User: The target is an ATPase from Bacteroidota.

Target sequence: MKSLRFSLVAMLAFLGSAAFAQSKIDSIKVSGNCGMCKKRIEAAVKVDGVTAAEWSAKTKVLTLSYDSGKIKLDDVQRKIADVGHDTPKFKATEAVYDKLPGCCKYDRASQPAKQPESDHKH

Starting binder: DALDELIREFQSLIDMLDEVGDDDNEEYIMLKIQLTIAKMFLRLFKRAGGYKEEEERRVVRAARMHLRMMKMLVYDFVRRARQ

This is the structural model for those sequences.
């Protein structure tokens, strides 16, 4: 708790030194496994209003910079889900997920329309 | 230049953190997010260009202070993770 507050204060002081009007930098969890997922996720958000994006396979966190006057974080999440990767607010359809390369088929234990092929019943 | 050096230093901390970090460790994830945000901000600041020398000096100074803080937190995390 104390180290998290300290880190937050340090980050706010740093960002406060050169604030941009409508620019935001946000982080969201995005499901995925590998470098091919990184490429797909980052390509999906290369749209007008997004100025930078970096997804980490180690943390499953997408960090992005965007112009909040041109695009909303929900719209970014929808675009990611549309290419097969679950986000906090929007989940990929089974049809799109099933078309992912094998290395990109992340675990979706909470997804009711998808069953692991190896040993699942139903 | 100073921005490039700072970007490289933040990346070095990310690499160090990734050597011991675990994707279900909340402290690791938070540190990684903060380092990534700092790196991304500096890259965007450099790409935008056109700032006065004084403005760049202020950003560089603030980034160095933040880097020093993040070094303490990352080194402490790594030390604890290796024990």
């Amino acid at each position: 708790m104390k180290s998290l507050r300290f880190s937050l204060v340090a980050m706010l002081a740093f960002l406060g030194s050169a604030a941009f009007a409508q620019s935001k930098i946000d982080s969201i969890k995005v499901s995925g496994n590998c470098g091919m997922c990184k490429k797909r996720i980052e390509a999906a958000v290369k749209v007008d209003g997004v100025t930078a994006a970096e997804w980490s396979a180690k943390t499953k966190v997408l960090t992005l910079s965007y112009d909040s006057g041109k695009i909303k974080l929900d719209d970014v999440q929808r675009k990611i889900a549309d290419v097969g990767h679950d986000t906090p607010k929007f989940k990929a359809t089974e049809a799109v997920y099933d078309k992912l390369p094998g290395c990109c088929k992340y675990d979706r234990a909470s997804q009711p329309a998808k069953q692991p092929e190896s040993d699942h019943k139903h | 230049d100073a921005l490039d050096e700072l970007i490289r230093e933040f990346q070095s901390l990310i690499d160090m953190l990734d050597e011991v970090g675990d994707d279900d460790n909340e402290e690791y994830i938070m540190l990684k997010i903060q380092l990534t945000i700092a790196k991304m901000f500096l890259r965007l600041f450099k790409r935008a260009g056109g700032y006065k020398e004084e403005e760049e000096r202020r950003v560089v100074r603030a980034a160095r202070m933040h880097l020093r803080m993040m070094k303490m937190l990352v080194y402490d995390f790594v030390r604890r993770a290796r024990q």

Reply: All structures and outcomes here are computed predictions, untested by experiment.

User: Binder D23, in a loop, only grazes target K29 and K58. True or false: the D23E variant is predicted to bind less tightly than the starting design.

Reply: False; it is predicted to bind more tightly. E23 forms a salt bridge with target K60, and binder I29 gains contact with target T59. The extra methylene probably brings the negative charge within reach of the lysine. D23E becomes the current lead.

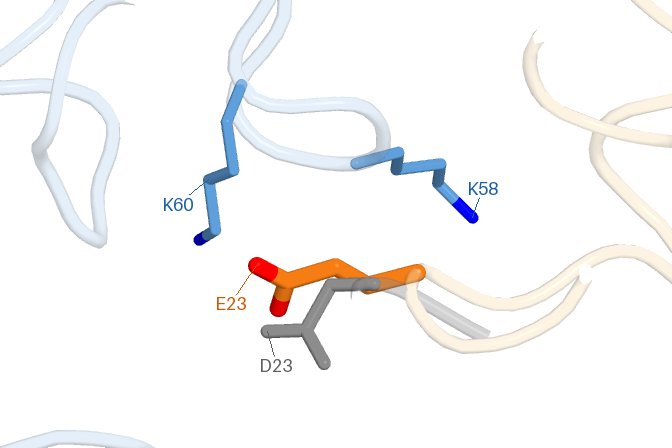
D23E beside target K58 and K60, with the old side chain gray, the new one orange and target residues blue. The close-ups each come from a single predicted structure, whose polar contacts are dashed; a bond that most other predictions lack is treated as absent in the text.

User: Binder Q34, in helix 2, rests against target M11. Statement: Q34F would impair predicted recognition of the target. True?

Reply: True, modelled recognition is severely impaired. No reliable bound arrangement emerges, perhaps because the rigid ring is too bulky beside the target helix.

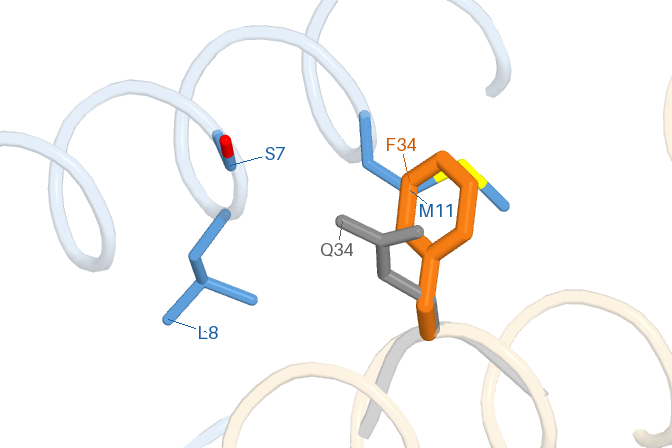
Q34F overlaid on the earlier pose, with target S7, L8 and M11.

User: Binder H66, in helix 3, also touches target M11. Does H66F strengthen the binder's modelled hold?

Reply: No, predicted binding gets weaker. Yet F66 meets target A10, M11 and F14, binder F45 reaches target A18, and binder R58 and V59 engage target S17. These added contacts do not explain the decline.

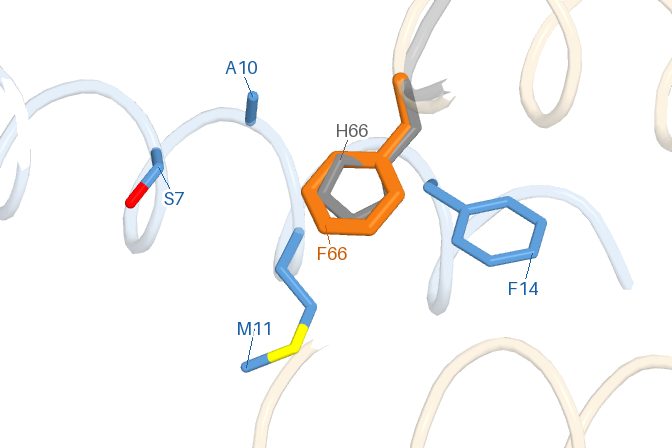
H66F with target A10, M11 and F14, the old binder overlaid on the new pose.

User: Binder Y28, in helix 2, lies against target T59. Tell me whether Y28S affects predicted binding.

Reply: It seems to: computed binding weakens sharply, and the binder's placement becomes uncertain. Serine is probably too small to cover the target loop as the aromatic ring does.

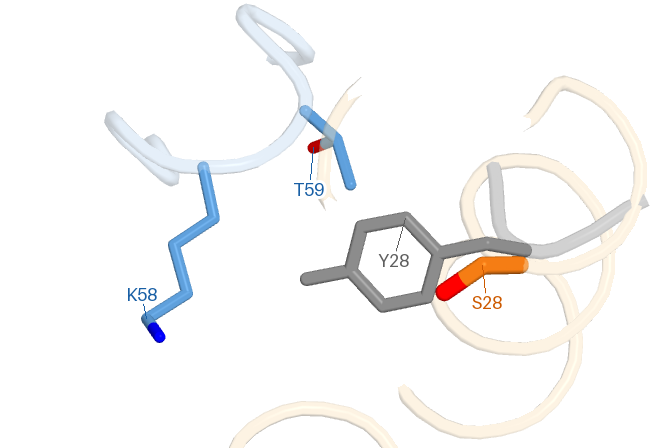
Y28S overlaid on the earlier pose, with target K58 and T59.

User: Binder loop residue E23 pairs with target K60. True or false: the E23W variant is expected to bind less tightly than the current lead.

Reply: True, it is expected to bind far less tightly, with no dependable docking. Tryptophan cannot form the salt bridge, and its bulk may fit poorly here. The current lead keeps E23.

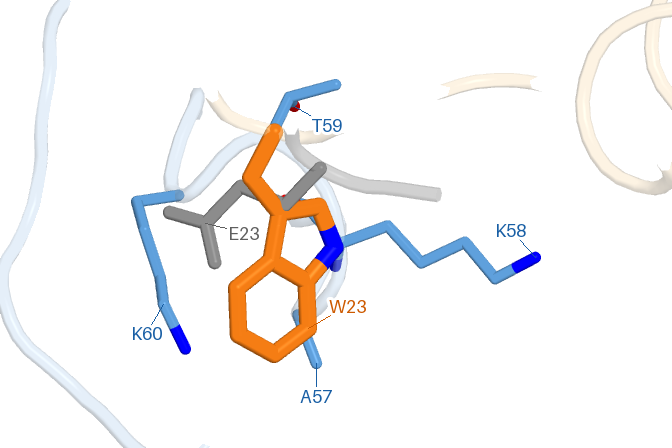
E23W near target A57, K58, T59 and K60.

User: Binder M30, in helix 2, contacts target L4. Statement: M30L would impair modelled recognition. True?

Reply: Not true; predicted recognition stays about steady. L30 has no consistent target partner, which suggests that the contact with target L4 is dispensable. Without a clear gain, M30 stays.

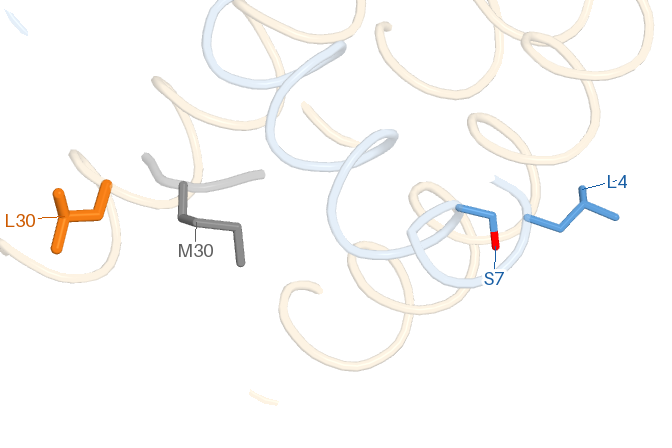
M30L with target L4 and S7.

User: Binder T36, in helix 2, sits against T63 in a target strand. Does T36V strengthen the predicted hold?

Reply: No, modelled binding gets much weaker, and the complex is poorly defined. Valine is nearly the same size but has a methyl in place of the hydroxyl, so polarity may matter here.

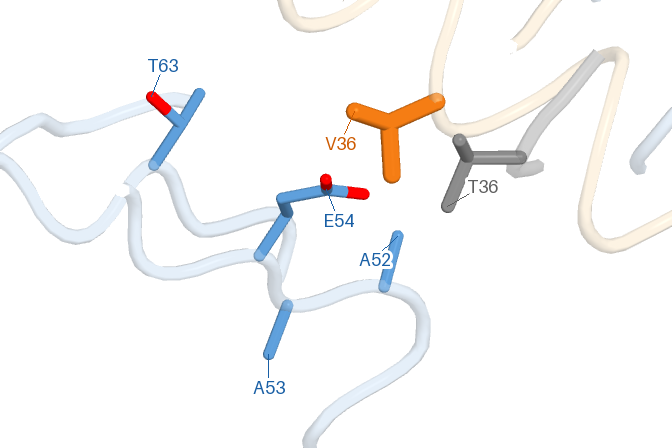
T36V with target A52, A53, E54 and T63.

User: Binder D18, in helix 1, touches target K58 and hydrogen-bonds to it through the backbone. Tell me whether D18L affects computed binding.

Reply: It seems to: predicted binding falls steeply, leaving no trustworthy pose. Leucine removes a negative charge that probably complements the lysine.

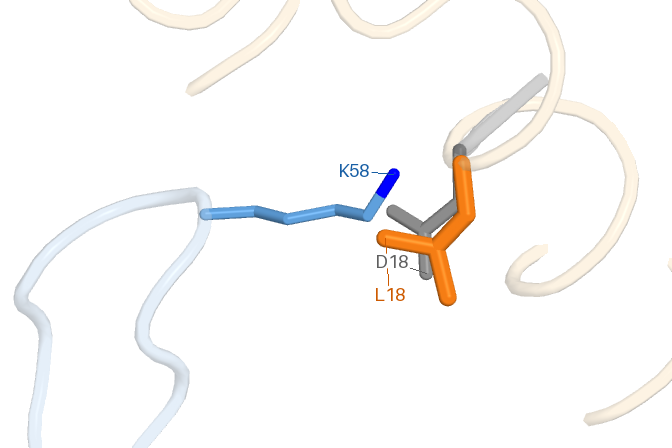
D18L overlaid on the earlier pose, beside target K58.

User: Binder T36 still meets target T63. True or false: the T36H variant is predicted to bind less tightly than the current lead.

Reply: True, predicted binding is far weaker, and the contacts are uncertain. Histidine is polar, but its ring may not fit the space that threonine occupies.

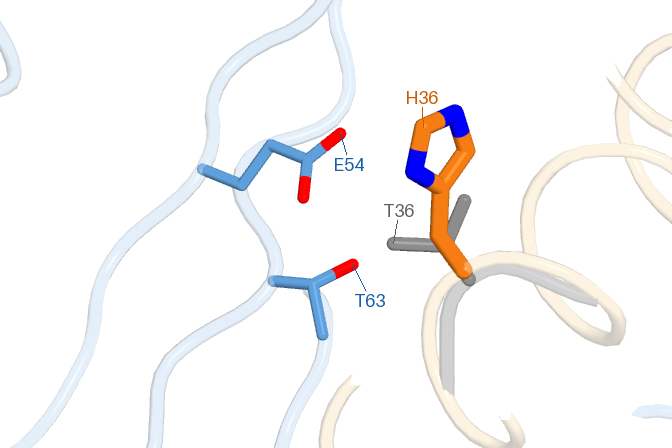
T36H overlaid on the earlier pose, with target E54 and T63.

User: Statement: M30R, replacing the binder methionine that touches target L4, would impair predicted recognition. True?

Reply: True, modelled recognition suffers badly, with no clear binding position. Since leucine is tolerated without that contact, the likelier problem is arginine's charge or length near the target's N-terminal segment, which includes R5.

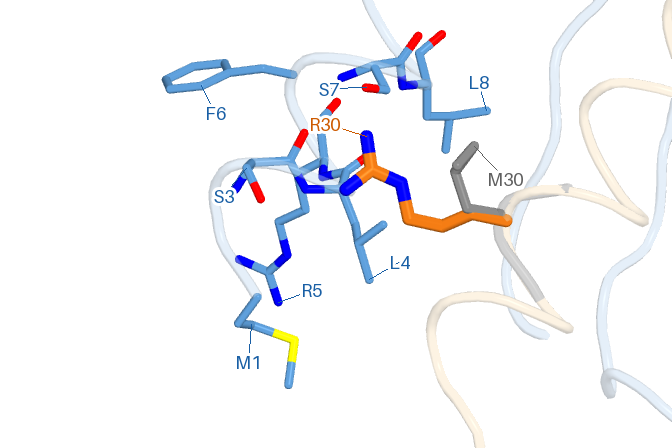
M30R overlaid on the earlier pose, with target residues including L4, R5 and L8.

User: Binder M40, in helix 2, nestles among target I25, A52, A53, T63 and L64. Does M40I strengthen the modelled hold?

Reply: No, predicted binding gets far weaker, and the binder cannot be placed reliably. Flexible methionine probably spreads across these strands in a way that shorter, branched isoleucine cannot.

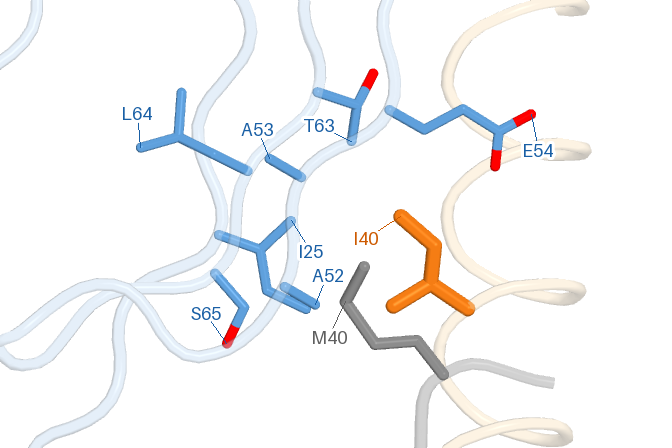
M40I with target residues including I25, A52, A53, T63 and L64.

User: Tell me whether D18W, at the binder aspartate beside target K58, affects predicted binding.

Reply: It seems to: computed binding weakens greatly, with no convincing complex. As with leucine, losing the charge next to the lysine is a plausible cause.

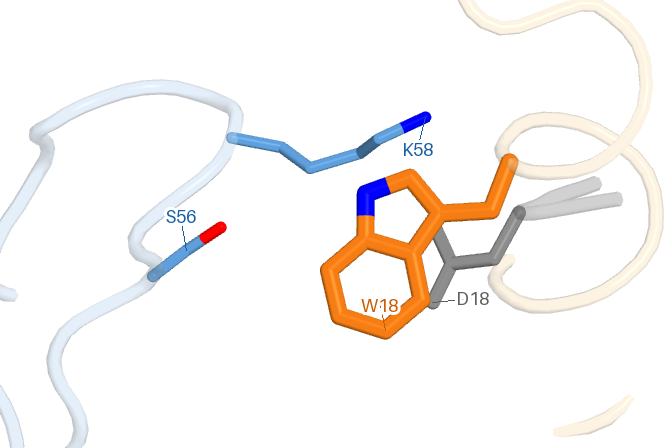
D18W with target S56 and K58.

User: Binder Q34 contacts target M11. True or false: the Q34M variant is expected to bind less tightly than the current lead.

Reply: True, it is expected to bind less tightly, though the loss is smaller than with phenylalanine. M34 still touches target M11, so the contacts offer no explanation. Both replacements remove a polar amide, which may be useful here.

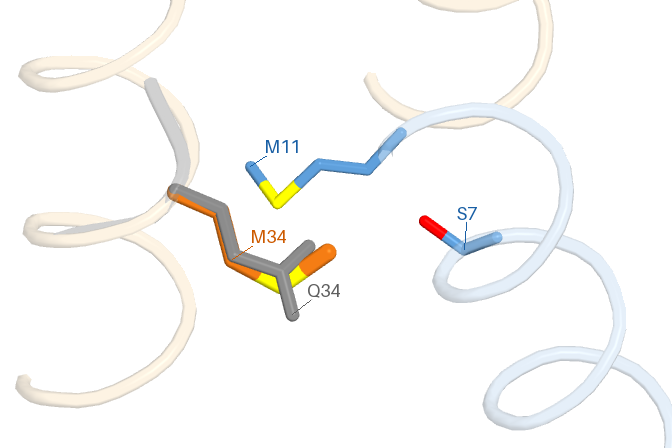
Q34M with target S7 and M11, the old binder overlaid on the new pose.

User: Statement: T36Y, at the binder threonine facing target T63, would impair modelled recognition. True?

Reply: True, predicted recognition is heavily impaired, and the docking is unresolved. Taken with valine and histidine, tyrosine suggests that this position needs both small size and polarity.

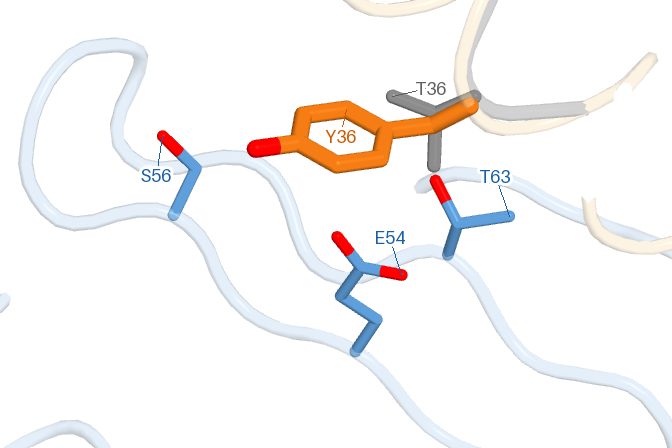
T36Y overlaid on the earlier pose, with target E54, S56 and T63.

User: Binder E26, in helix 2, makes no lasting target contact. Does E26I strengthen the predicted hold?

Reply: No, modelled binding gets much weaker, without a credible bound arrangement. Direct contacts do not account for this. The glutamate might support the binder's own helix or its overall charge.

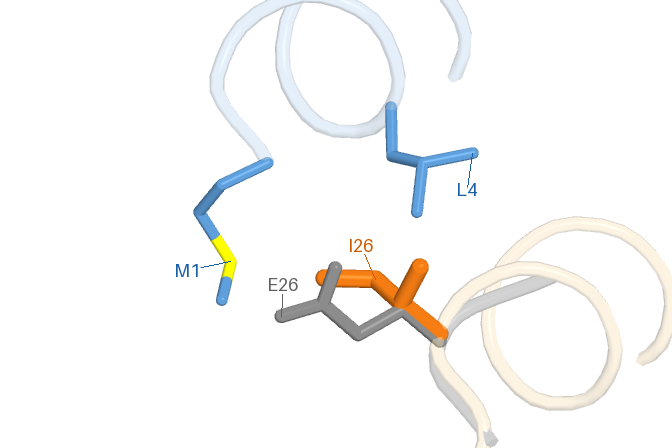
E26I overlaid on the earlier pose, with target M1 and L4.

User: Binder I37, in helix 2, touches L15 in a target helix and I25 in a target strand. Tell me whether I37T affects predicted binding.

Reply: It seems to: predicted binding improves greatly. T37 keeps the contact with target I25 and loses the one with L15. A smaller, more polar side chain may let helix 2 settle better against the strands, though the contacts alone do not establish that. D23E/I37T is now the current lead.

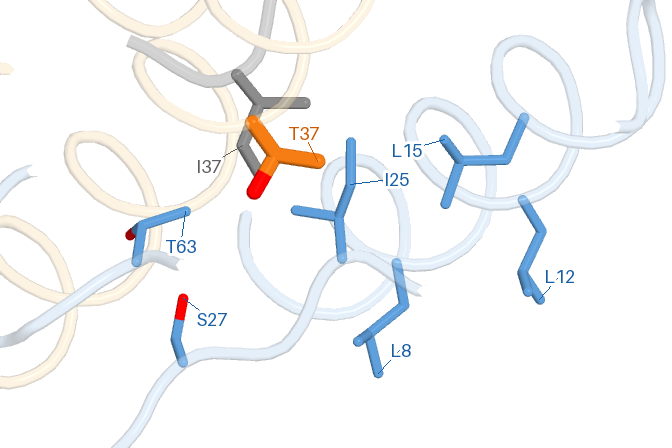
I37T with target residues including L15, I25, S27 and T63.

User: Binder K32, in helix 2, hydrogen-bonds to target S56 and leans on target T59. True or false: the K32H variant is predicted to bind less tightly than the current lead.

Reply: False; it is predicted to bind more tightly. H32 stays against target T59 but lacks the hydrogen bond. Binder Y28 also loses contact with target K58, and binder L44 with target A52. These losses do not explain the gain, but less positive charge near target K58 and K60 might. K32H joins the current lead.

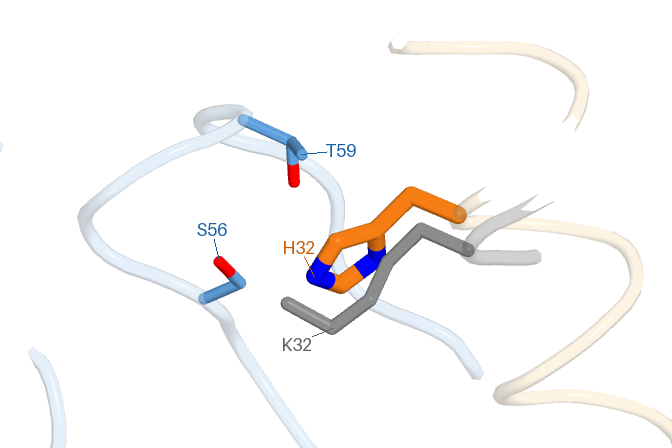
K32H with target S56 and T59.

User: Binder K52, in a loop, has no regular partner on the target. Statement: K52S would impair predicted recognition. True?

Reply: Not true; modelled recognition is roughly unchanged. S52 makes no persistent contact either, probably because this position lies outside the interface. K52 stays.

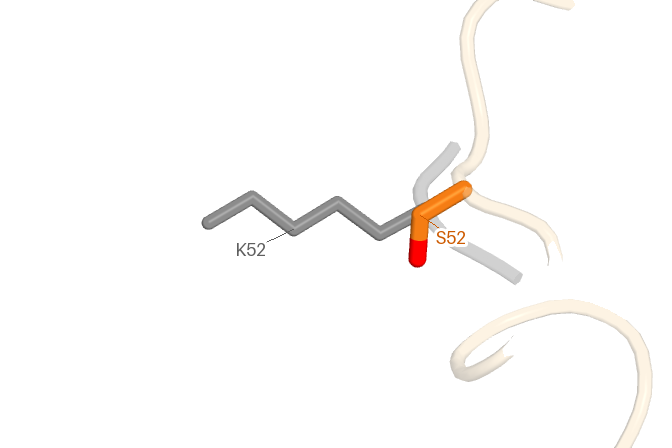
K52S, with no target residue near enough to be drawn.

User: Which design is best overall, and what does this target want from a binder?

Reply: The best is D23E/K32H/I37T, with a confidently modelled interface and far better predicted binding than the start.

Final binder: DALDELIREFQSLIDMLDEVGDEDNEEYIMLHIQLTTAKMFLRLFKRAGGYKEEEERRVVRAARMHLRMMKMLVYDFVRRARQ

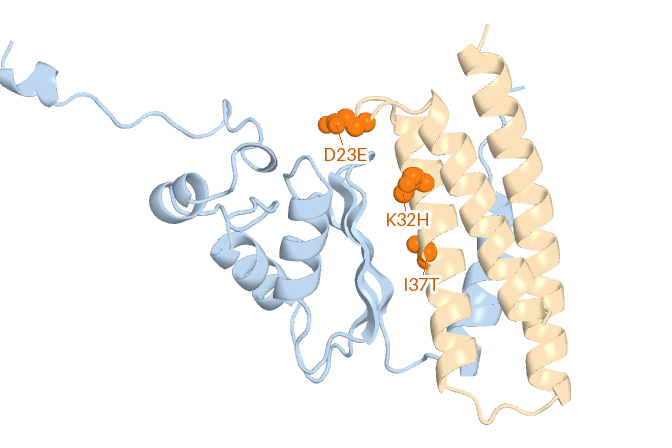
The final complex, with the target pale blue, the binder pale orange and the D23E/K32H/I37T side chains as orange spheres.

The predictions favor acidic residues facing the target's K58, T59 and K60 loop: binder D18 beside K58, and binder E23, long enough to pair with K60. Binder Y28, I29 and H32 gather around target T59, with tyrosine preferred to serine at 28 and histidine to lysine at 32.

Along the target strands, they favor small, polar threonines at binder positions 36 and 37, although T37 has no steady contact in the final model, and a flexible methionine at 40. Other contacts there are untested by replacement: binder I33 lies on target S27 and V61, binder K39 and R43 form salt bridges with target E54, and binder R47 hydrogen-bonds to the backbone of target T51. Also untested are binder F41 on target L15, and binder R58 and A62 on target F14.

The predictions argue against hydrophobic replacements for binder D18, E23, E26, Q34 and H66, and against arginine at 30, valine or a ring at 36, and isoleucine at 40. Matching charge and side-chain size appears to serve this target better than adding nonpolar contact.